# Design review: a minibinder for a Mycobacteriaceae zinc-finger domain-containing protein

The target is a zinc-finger domain-containing protein from Mycobacteriaceae.

Target sequence: MTVYDNTVPAIDCVEFVHLVDDLVDSDPQQWGAIVEKHLQDCPPCLVYLQQMLDLKILLNVAFDGEKLSNEQIAGVINAINAFRTSEQ

Starting binder sequence: SPYYLIKKILKLLFASIILNANSKEYKKLLKKVLDKVIKIFKSKEEVEKYKEIFSKIQDFLIKKYNFSEEEIFLLKENHDKFFDELLKEFN

Here is the predicted structure of the unmutated complex.
Amino acid sequence: MTVYDNTVPAIDCVEFVHLVDDLVDSDPQQWGAIVEKHLQDCPPCLVYLQQMLDLKILLNVAFDGEKLSNEQIAGVINAINAFRTSEQ
Amino acid sequence: SPYYLIKKILKLLFASIILNANSKEYKKLLKKVLDKVIKIFKSKEEVEKYKEIFSKIQDFLIKKYNFSEEEIFLLKENHDKFFDELLKEFN
Repeated sequence: MTVYDNTVPAIDCVEFVHLVDDLVDSDPQQWGAIVEKHLQDCPPCLVYLQQMLDLKILLNVAFDGEKLSNEQIAGVINAINAFRTSEQ
Repeated sequence: SPYYLIKKILKLLFASIILNANSKEYKKLLKKVLDKVIKIFKSKEEVEKYKEIFSKIQDFLIKKYNFSEEEIFLLKENHDKFFDELLKEFN
């Protein structure tokens, strides 16, 4: 069944990389069919987007004080905070 | 701000997994980020300090996701290349 894959405009990975900041800052339900098609067609770009979402959370906690419950991320945040306050 | 710098650099470096690092498209992106970042760092020592932070964040993101050994090598190589180019601007 060749439904809709060819009727939704495609973007390439270069275009996707340029969009990622906007995607990270927006509601996922508002990304739209073009982005959703690319994410289905390109698992590496899906991983990249997920990484940038994690990066946003990590940086917000490190610099803007949002609490973090994830133990893996907390370890990185503690390292960043120690580096930022490198009083030694 | 350190937040903005870290975000821009890491966005570029992880993009090397989905864009060929030798491609014209990636090299253009690298140049744009490098040109912006050079204006923000004030010394070689500051660059070295932030290089350590970037490495720790990169390692965390690598561990969370199942990257192949080739992908990890590319990420670390591109990290080193980026900071080598940045350090050249400070002599």

Every structure and effect reported here rests on a computed prediction of the interface, not on measurement.

## The binder's N-terminus and second helix

Should the binder carry Y3M and I6F, its predicted affinity falls sharply. In the starting design, Tyr3 and Ile6 of the first helix both rest against target Leu59 and Phe63. The variant cannot be placed reliably on the target, so there are no new contacts to compare. The replacements may spoil the fit to this hydrophobic patch, but their effects cannot be separated. The starting design remains the incumbent.

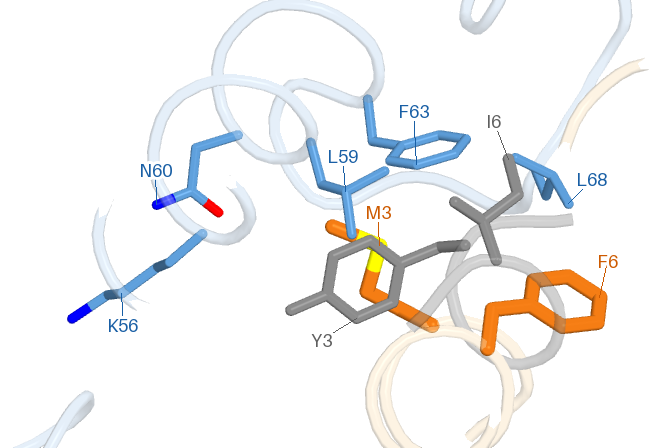
Y3M and I6F beside target Lys56, Leu59, Asn60, Phe63 and Leu68, with old side chains gray, new ones orange and target residues blue. Dashes in these pictures mark polar contacts in a single prediction; the description keeps to bonds found in a majority of the models.

With L30K, affinity is predicted to increase. Neither leucine nor lysine at this second-helix position keeps contact with the target. Elsewhere, binder Pro2, Ile53 and Lys56 gain contacts with target Lys67, Val76 and Ile77 respectively, while binder Tyr3 leaves target Phe63. The benefit seems indirect, perhaps arising from how the helices settle. L30K is carried forward.

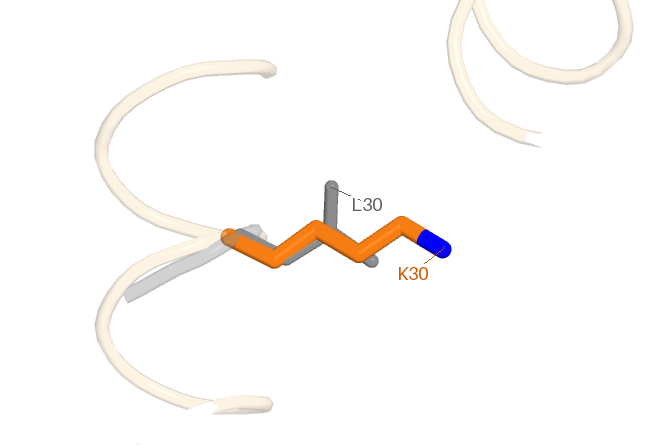
L30K, with the old binder overlaid on the new pose and no target residue near enough to draw.

## The central face and the third helix

Introducing F14L and F54I raises the modelled affinity. On the binder's first helix, Leu14 lies against target Tyr48 and Gln51 as phenylalanine did, while position 54 on its third helix has no lasting target contact in either form. Binder Tyr3 regains target Phe63, and binder Lys8 loses its salt bridge to target Asp21. Smaller side chains may ease packing, though neither replacement can take sole credit. Both join the incumbent.

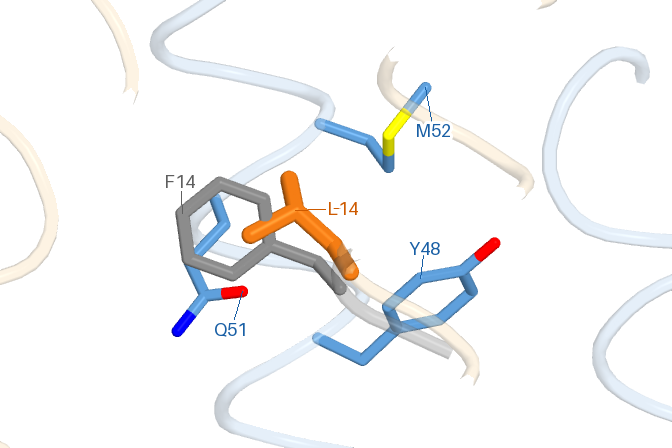
F14L beside target Tyr48, Gln51 and Met52.

Versus the incumbent, the variant with L19M, I53F and L61A is predicted to bind about equally well. Binder Phe53 reaches target Phe63, Leu68, Ile73 and Val76, where isoleucine only grazed the last of these. However, binder Met19, in the loop after the first helix, loses target Cys13, and binder Ala61 trades faint contacts with target Gln51 and Asp54 for a backbone hydrogen bond to that glutamine. Gains and losses may cancel, and the incumbent stays.

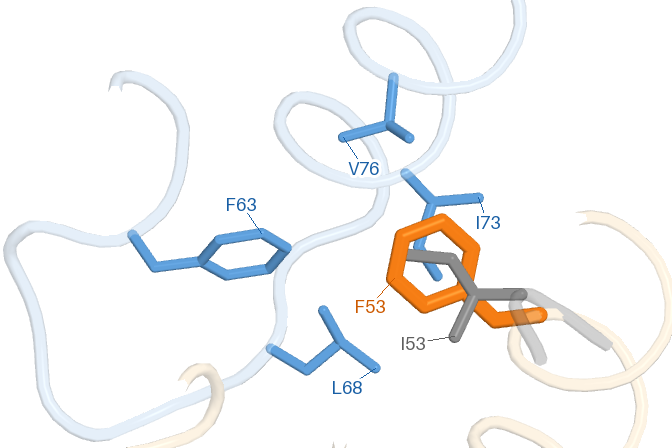
I53F among target Phe63, Leu68, Ile73 and Val76.

The binder is modified through Q58I and N66K, and its computed affinity holds steady. Neither position, in the third helix and the following loop, engages the target consistently before or after, which may explain the indifference. Binder Lys7 picks up target Met52, and binder Lys64 loses packing against target Asp54. Neither replacement is kept.

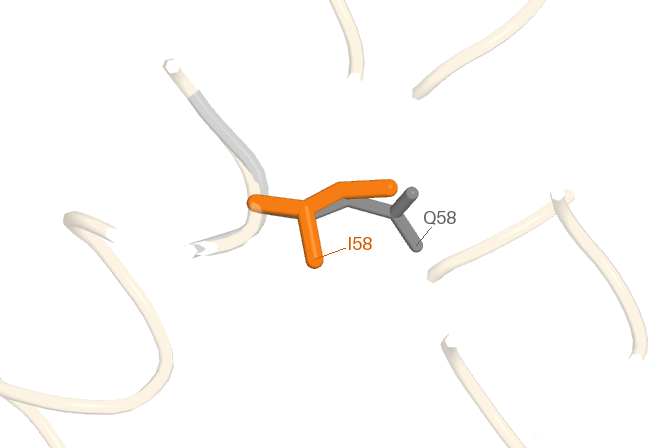
Q58I, with no target residue near enough to draw.

Following K7I and Y65K, predicted binding is greatly reduced. In the incumbent, binder Lys7 touches target Leu55, while binder Tyr65, at the end of the third helix, covers target Val47, Gln50 and Gln51. It also hydrogen bonds to the target's Asp54 and Gln50 backbone. The variant yields no dependable binding arrangement. Losing a ring that both packs and hydrogen bonds is a plausible cause, but K7I may contribute. Both are dropped.

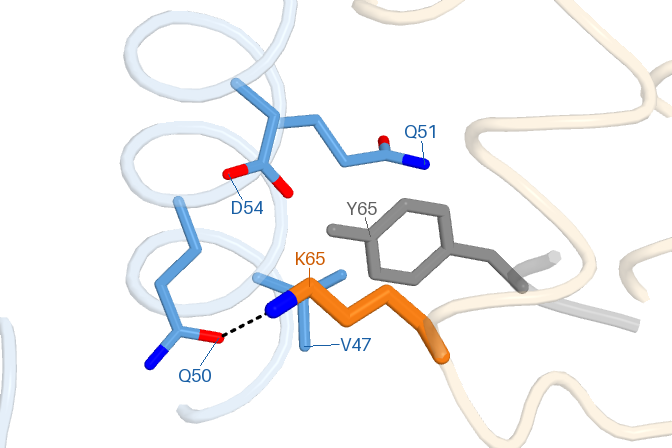
Y65K beside target Val47, Gln50, Gln51 and Asp54.

## Around target Leu55

Should the binder carry L10M alone, its affinity is expected to stay level. Methionine meets target Leu55 from the first helix just as leucine does, consistent with an exchange between similarly sized hydrophobic residues. Binder Lys11 adds a hydrogen bond to the backbone of target Val17, without evident benefit. The incumbent is unchanged.

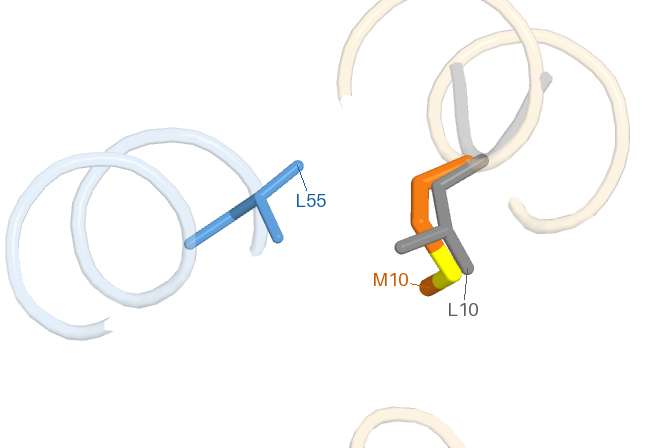
L10M against target Leu55.

When L10M comes with D35S and F41I, predicted affinity increases. Binder Met10 again meets target Leu55, and the hydrogen bond from binder Lys11 reappears. Binder positions 35 and 41, in the second helix and the next loop, hold no target contact before or after, yet binder Glu46 and Lys49 now reach target Lys67 and Leu68 respectively. Since L10M alone is neutral, the gain probably needs at least one of the other replacements, perhaps to adjust the third helix. All three are carried forward.

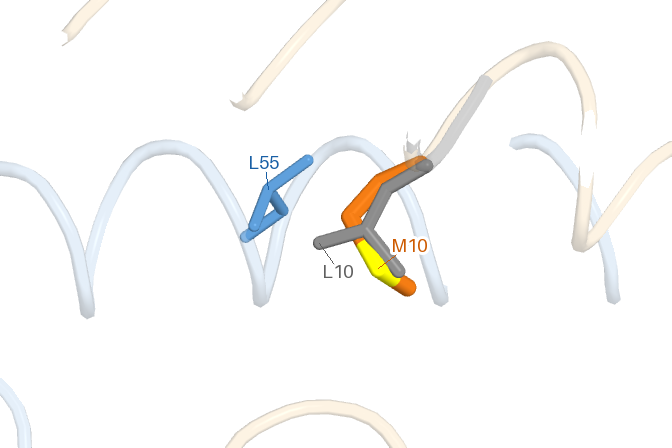
L10M, as part of the triple replacement, against target Leu55.

## The Phe63 patch

Introducing Y3K leaves the modelled affinity about the same. Binder Lys3 preserves the tyrosine's contacts with target Leu59 and Phe63, adding a hydrogen bond to target Asn60 and a salt bridge to target Asp64. The binder also shifts, its Pro2 leaving target Glu66 and Leu68 for Phe83, which may offset the new bonds. This tolerance casts suspicion on I6F in the earlier pair, although Y3M is not tested alone. Y3K is not kept.

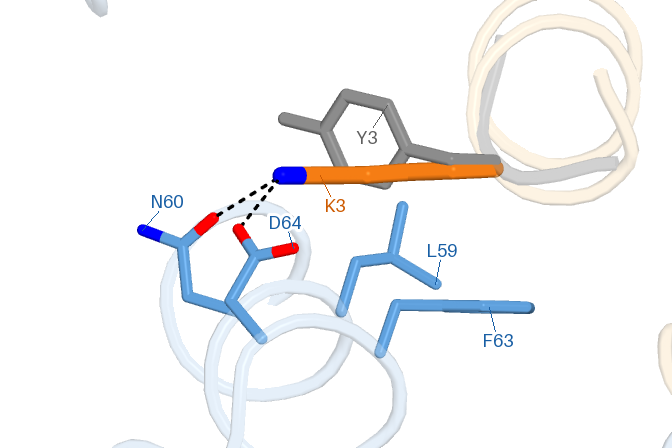
Y3K beside target Leu59, Asn60, Phe63 and Asp64, with the old binder overlaid on the new pose.

## Target Asp54, Leu58 and the C-terminal helix

Versus the incumbent, the K49L and K64R variant is computed to be an equally good binder. On the third helix, Leu49 keeps the lysine's contacts with target Leu68 and Ile73, suggesting that aliphatic carbons suffice there. Binder Arg64 retains the salt bridge to target Asp54, adds another to target Glu87 and touches target Phe83. The extra pairing brings no clear gain, possibly because salt bridges compete with hydration. The incumbent stays.

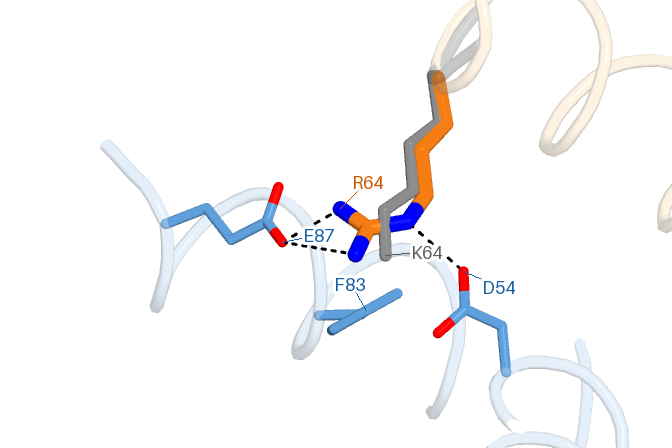
K64R beside target Asp54, Phe83 and Glu87.

The binder is altered through A15V, F60W and K64A, and its predicted affinity falls steeply. Binder Ala64 cannot form the salt bridge to target Asp54. Binder Trp60 keeps target Leu58, Ile80 and Phe83 but exchanges target Arg84 for Asp54. Binder Val15 still meets target Val17 and Tyr48, yet its neighbours Ile18 and Leu19 both lose that valine. The missing charge, crowding by larger side chains, or both could be responsible. None of the three is kept.

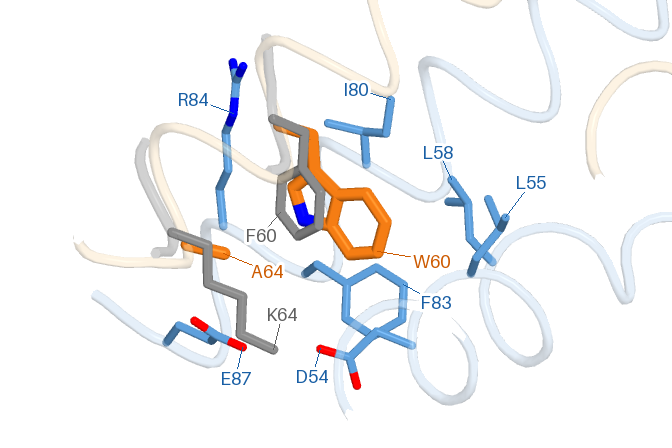
F60W and K64A among target Asp54, Leu55, Leu58, Ile80, Phe83, Arg84 and Glu87.

Following I57L, modelled binding is essentially unaltered. Binder Leu57 retains target Leu55 and Val76 and adds Leu58, while target Gln51 gains binder Leu61 and loses binder Leu14. This hydrophobic site appears to accept either isomer, and the incumbent keeps isoleucine.

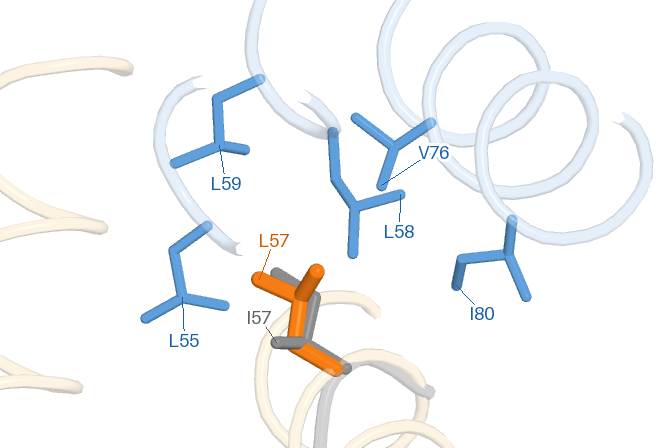
I57L among target Leu55, Leu58, Leu59, Val76 and Ile80.

## Around target Tyr48 and Val17

Should the binder carry L14Y, its predicted affinity drops far below the incumbent's. Binder Tyr14 keeps target Tyr48 and Gln51 and adds Met52, but farther away binder Tyr3 and Glu46 lose target Phe63 and Lys67 respectively. The local contacts do not explain the loss. A bulky ring may displace the helix, and its hydroxyl, absent from the original phenylalanine, may be costly to bury. Leucine stays.

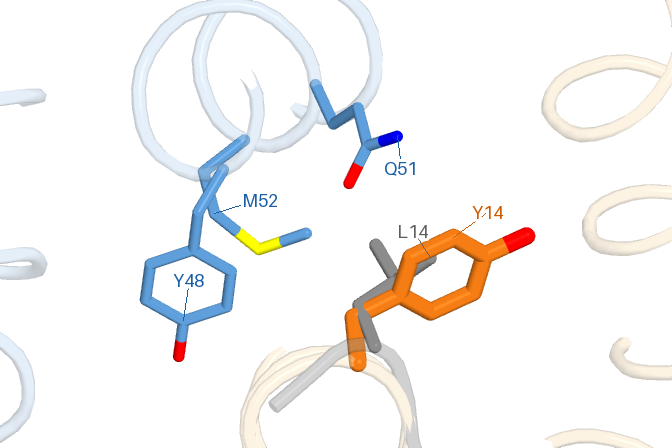
L14Y beside target Tyr48, Gln51 and Met52.

In the event of A15Y with L19T, affinity is expected to decrease greatly. Binder Ala15 fits against target Val17 and Tyr48, whereas tyrosine keeps only the valine. Binder Thr19 gives up the leucine's hold on target Cys13, Val14 and Val17, and the whole binder shifts. Excess bulk at one position and too little hydrophobic surface at the other are both plausible causes. The pair is discarded.

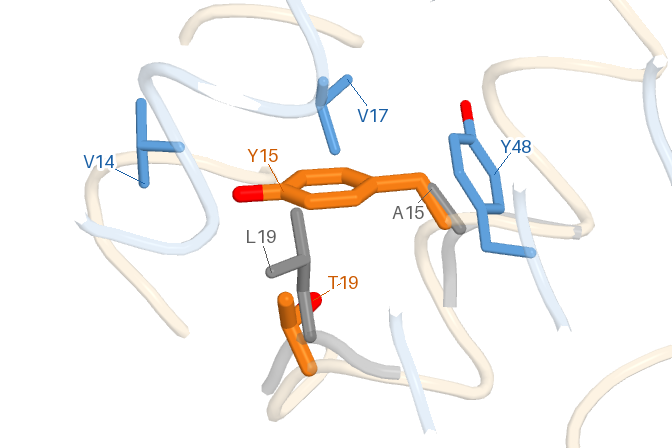
A15Y and L19T beside target Val14, Val17 and Tyr48, with the old binder overlaid on the new pose.

## The third helix's ends and the central face

Introducing K49F and K64Y lowers the computed affinity by a wide margin. Binder Phe49 only brushes target Leu68, where lysine lay against both Leu68 and Ile73. Binder Tyr64 loses the salt bridge to target Asp54 and finds no stable partner. Set beside the neutral K49L and K64R variant, this suggests that position 64 favors a positive charge, though a poorly fitting ring at 49 may share the blame. The incumbent stays.

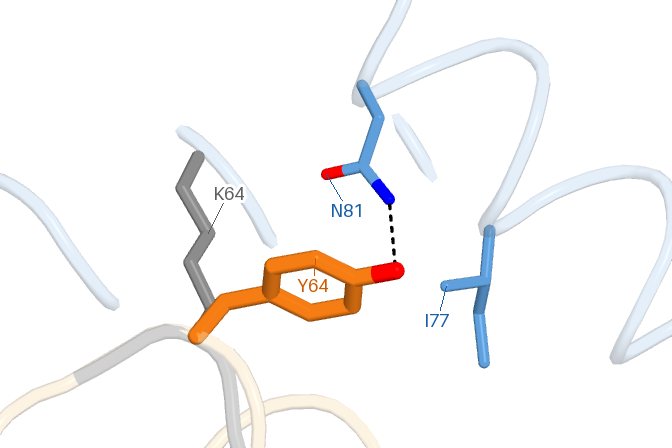
K64Y with target Ile77 and Asn81, the old binder overlaid on the new pose.

Versus the incumbent, the L14A variant is predicted to bind about as well. Binder Ala14 keeps target Tyr48 but releases target Gln51, which binder Leu61 picks up, and binder Phe67 gains target Val47. Nearby residues seem able to compensate for a small side chain here, whereas tyrosine is poorly accommodated. L14A is not kept.

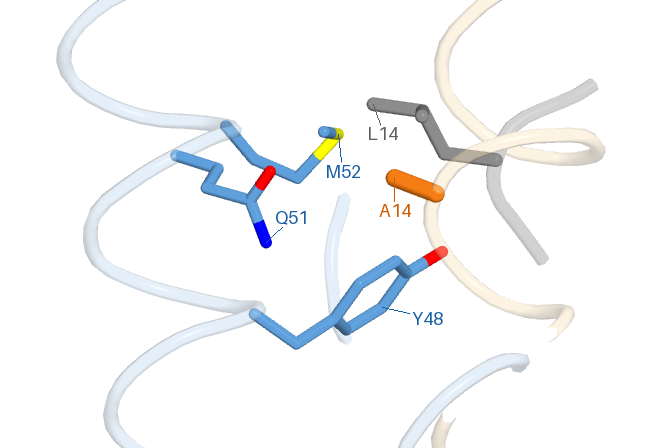
L14A beside target Tyr48, Gln51 and Met52.

## The whole interface

The best design overall carries L10M, F14L, L30K, D35S, F41I and F54I, and its predicted binding is far better than the starting design's.

Final binder sequence: SPYYLIKKIMKLLLASIILNANSKEYKKLKKKVLSKVIKIIKSKEEVEKYKEIISKIQDFLIKKYNFSEEEIFLLKENHDKFFDELLKEFN

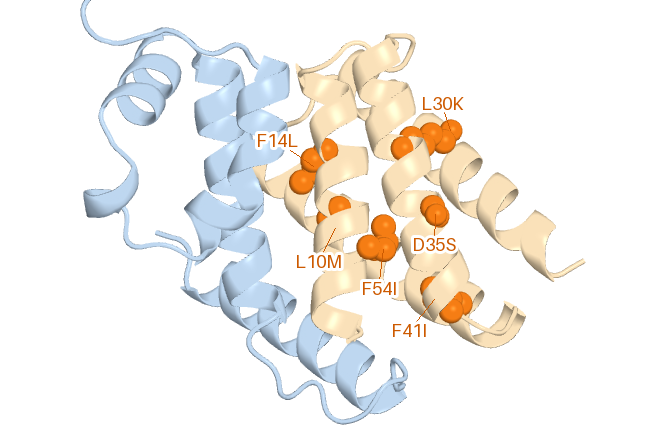
The final complex, with the target pale blue, the binder pale orange and side chains that differ from the start as orange spheres.

The predictions favor a largely hydrophobic face, formed by the binder's first and third helices and edged with positive charge. Binder Pro2, Tyr3 and Ile6 cover the patch around target Phe63, with lysine also accepted at 3. Position 10 takes leucine or methionine against target Leu55, and binder Lys11 pairs with target Asp21. Around target Tyr48 and Val17, the favored set is leucine or alanine at 14, alanine at 15, and hydrophobic residues at 18 and 19.

On the third helix, the modelled interface uses a long aliphatic chain at 49, hydrophobic residues at 53 and 57, and phenylalanine at 60. Lysine or arginine at 64 and tyrosine at 65 engage target Asp54. Positions away from the interface also deserve attention, since every improved variant changes at least one, although only L30K is isolated.

The clearest replacement to avoid is L14Y. With less certainty, because these changes come in combinations, the predictions also disfavor enlarging binder positions 6, 15 or 60, placing threonine at 19 or phenylalanine at 49, removing the charge at 7 or 64, and replacing Tyr65. Extra contacts alone often leave predicted affinity unchanged, so the favored course is to preserve the close fit at target Tyr48 and the polar partners of target Asp54.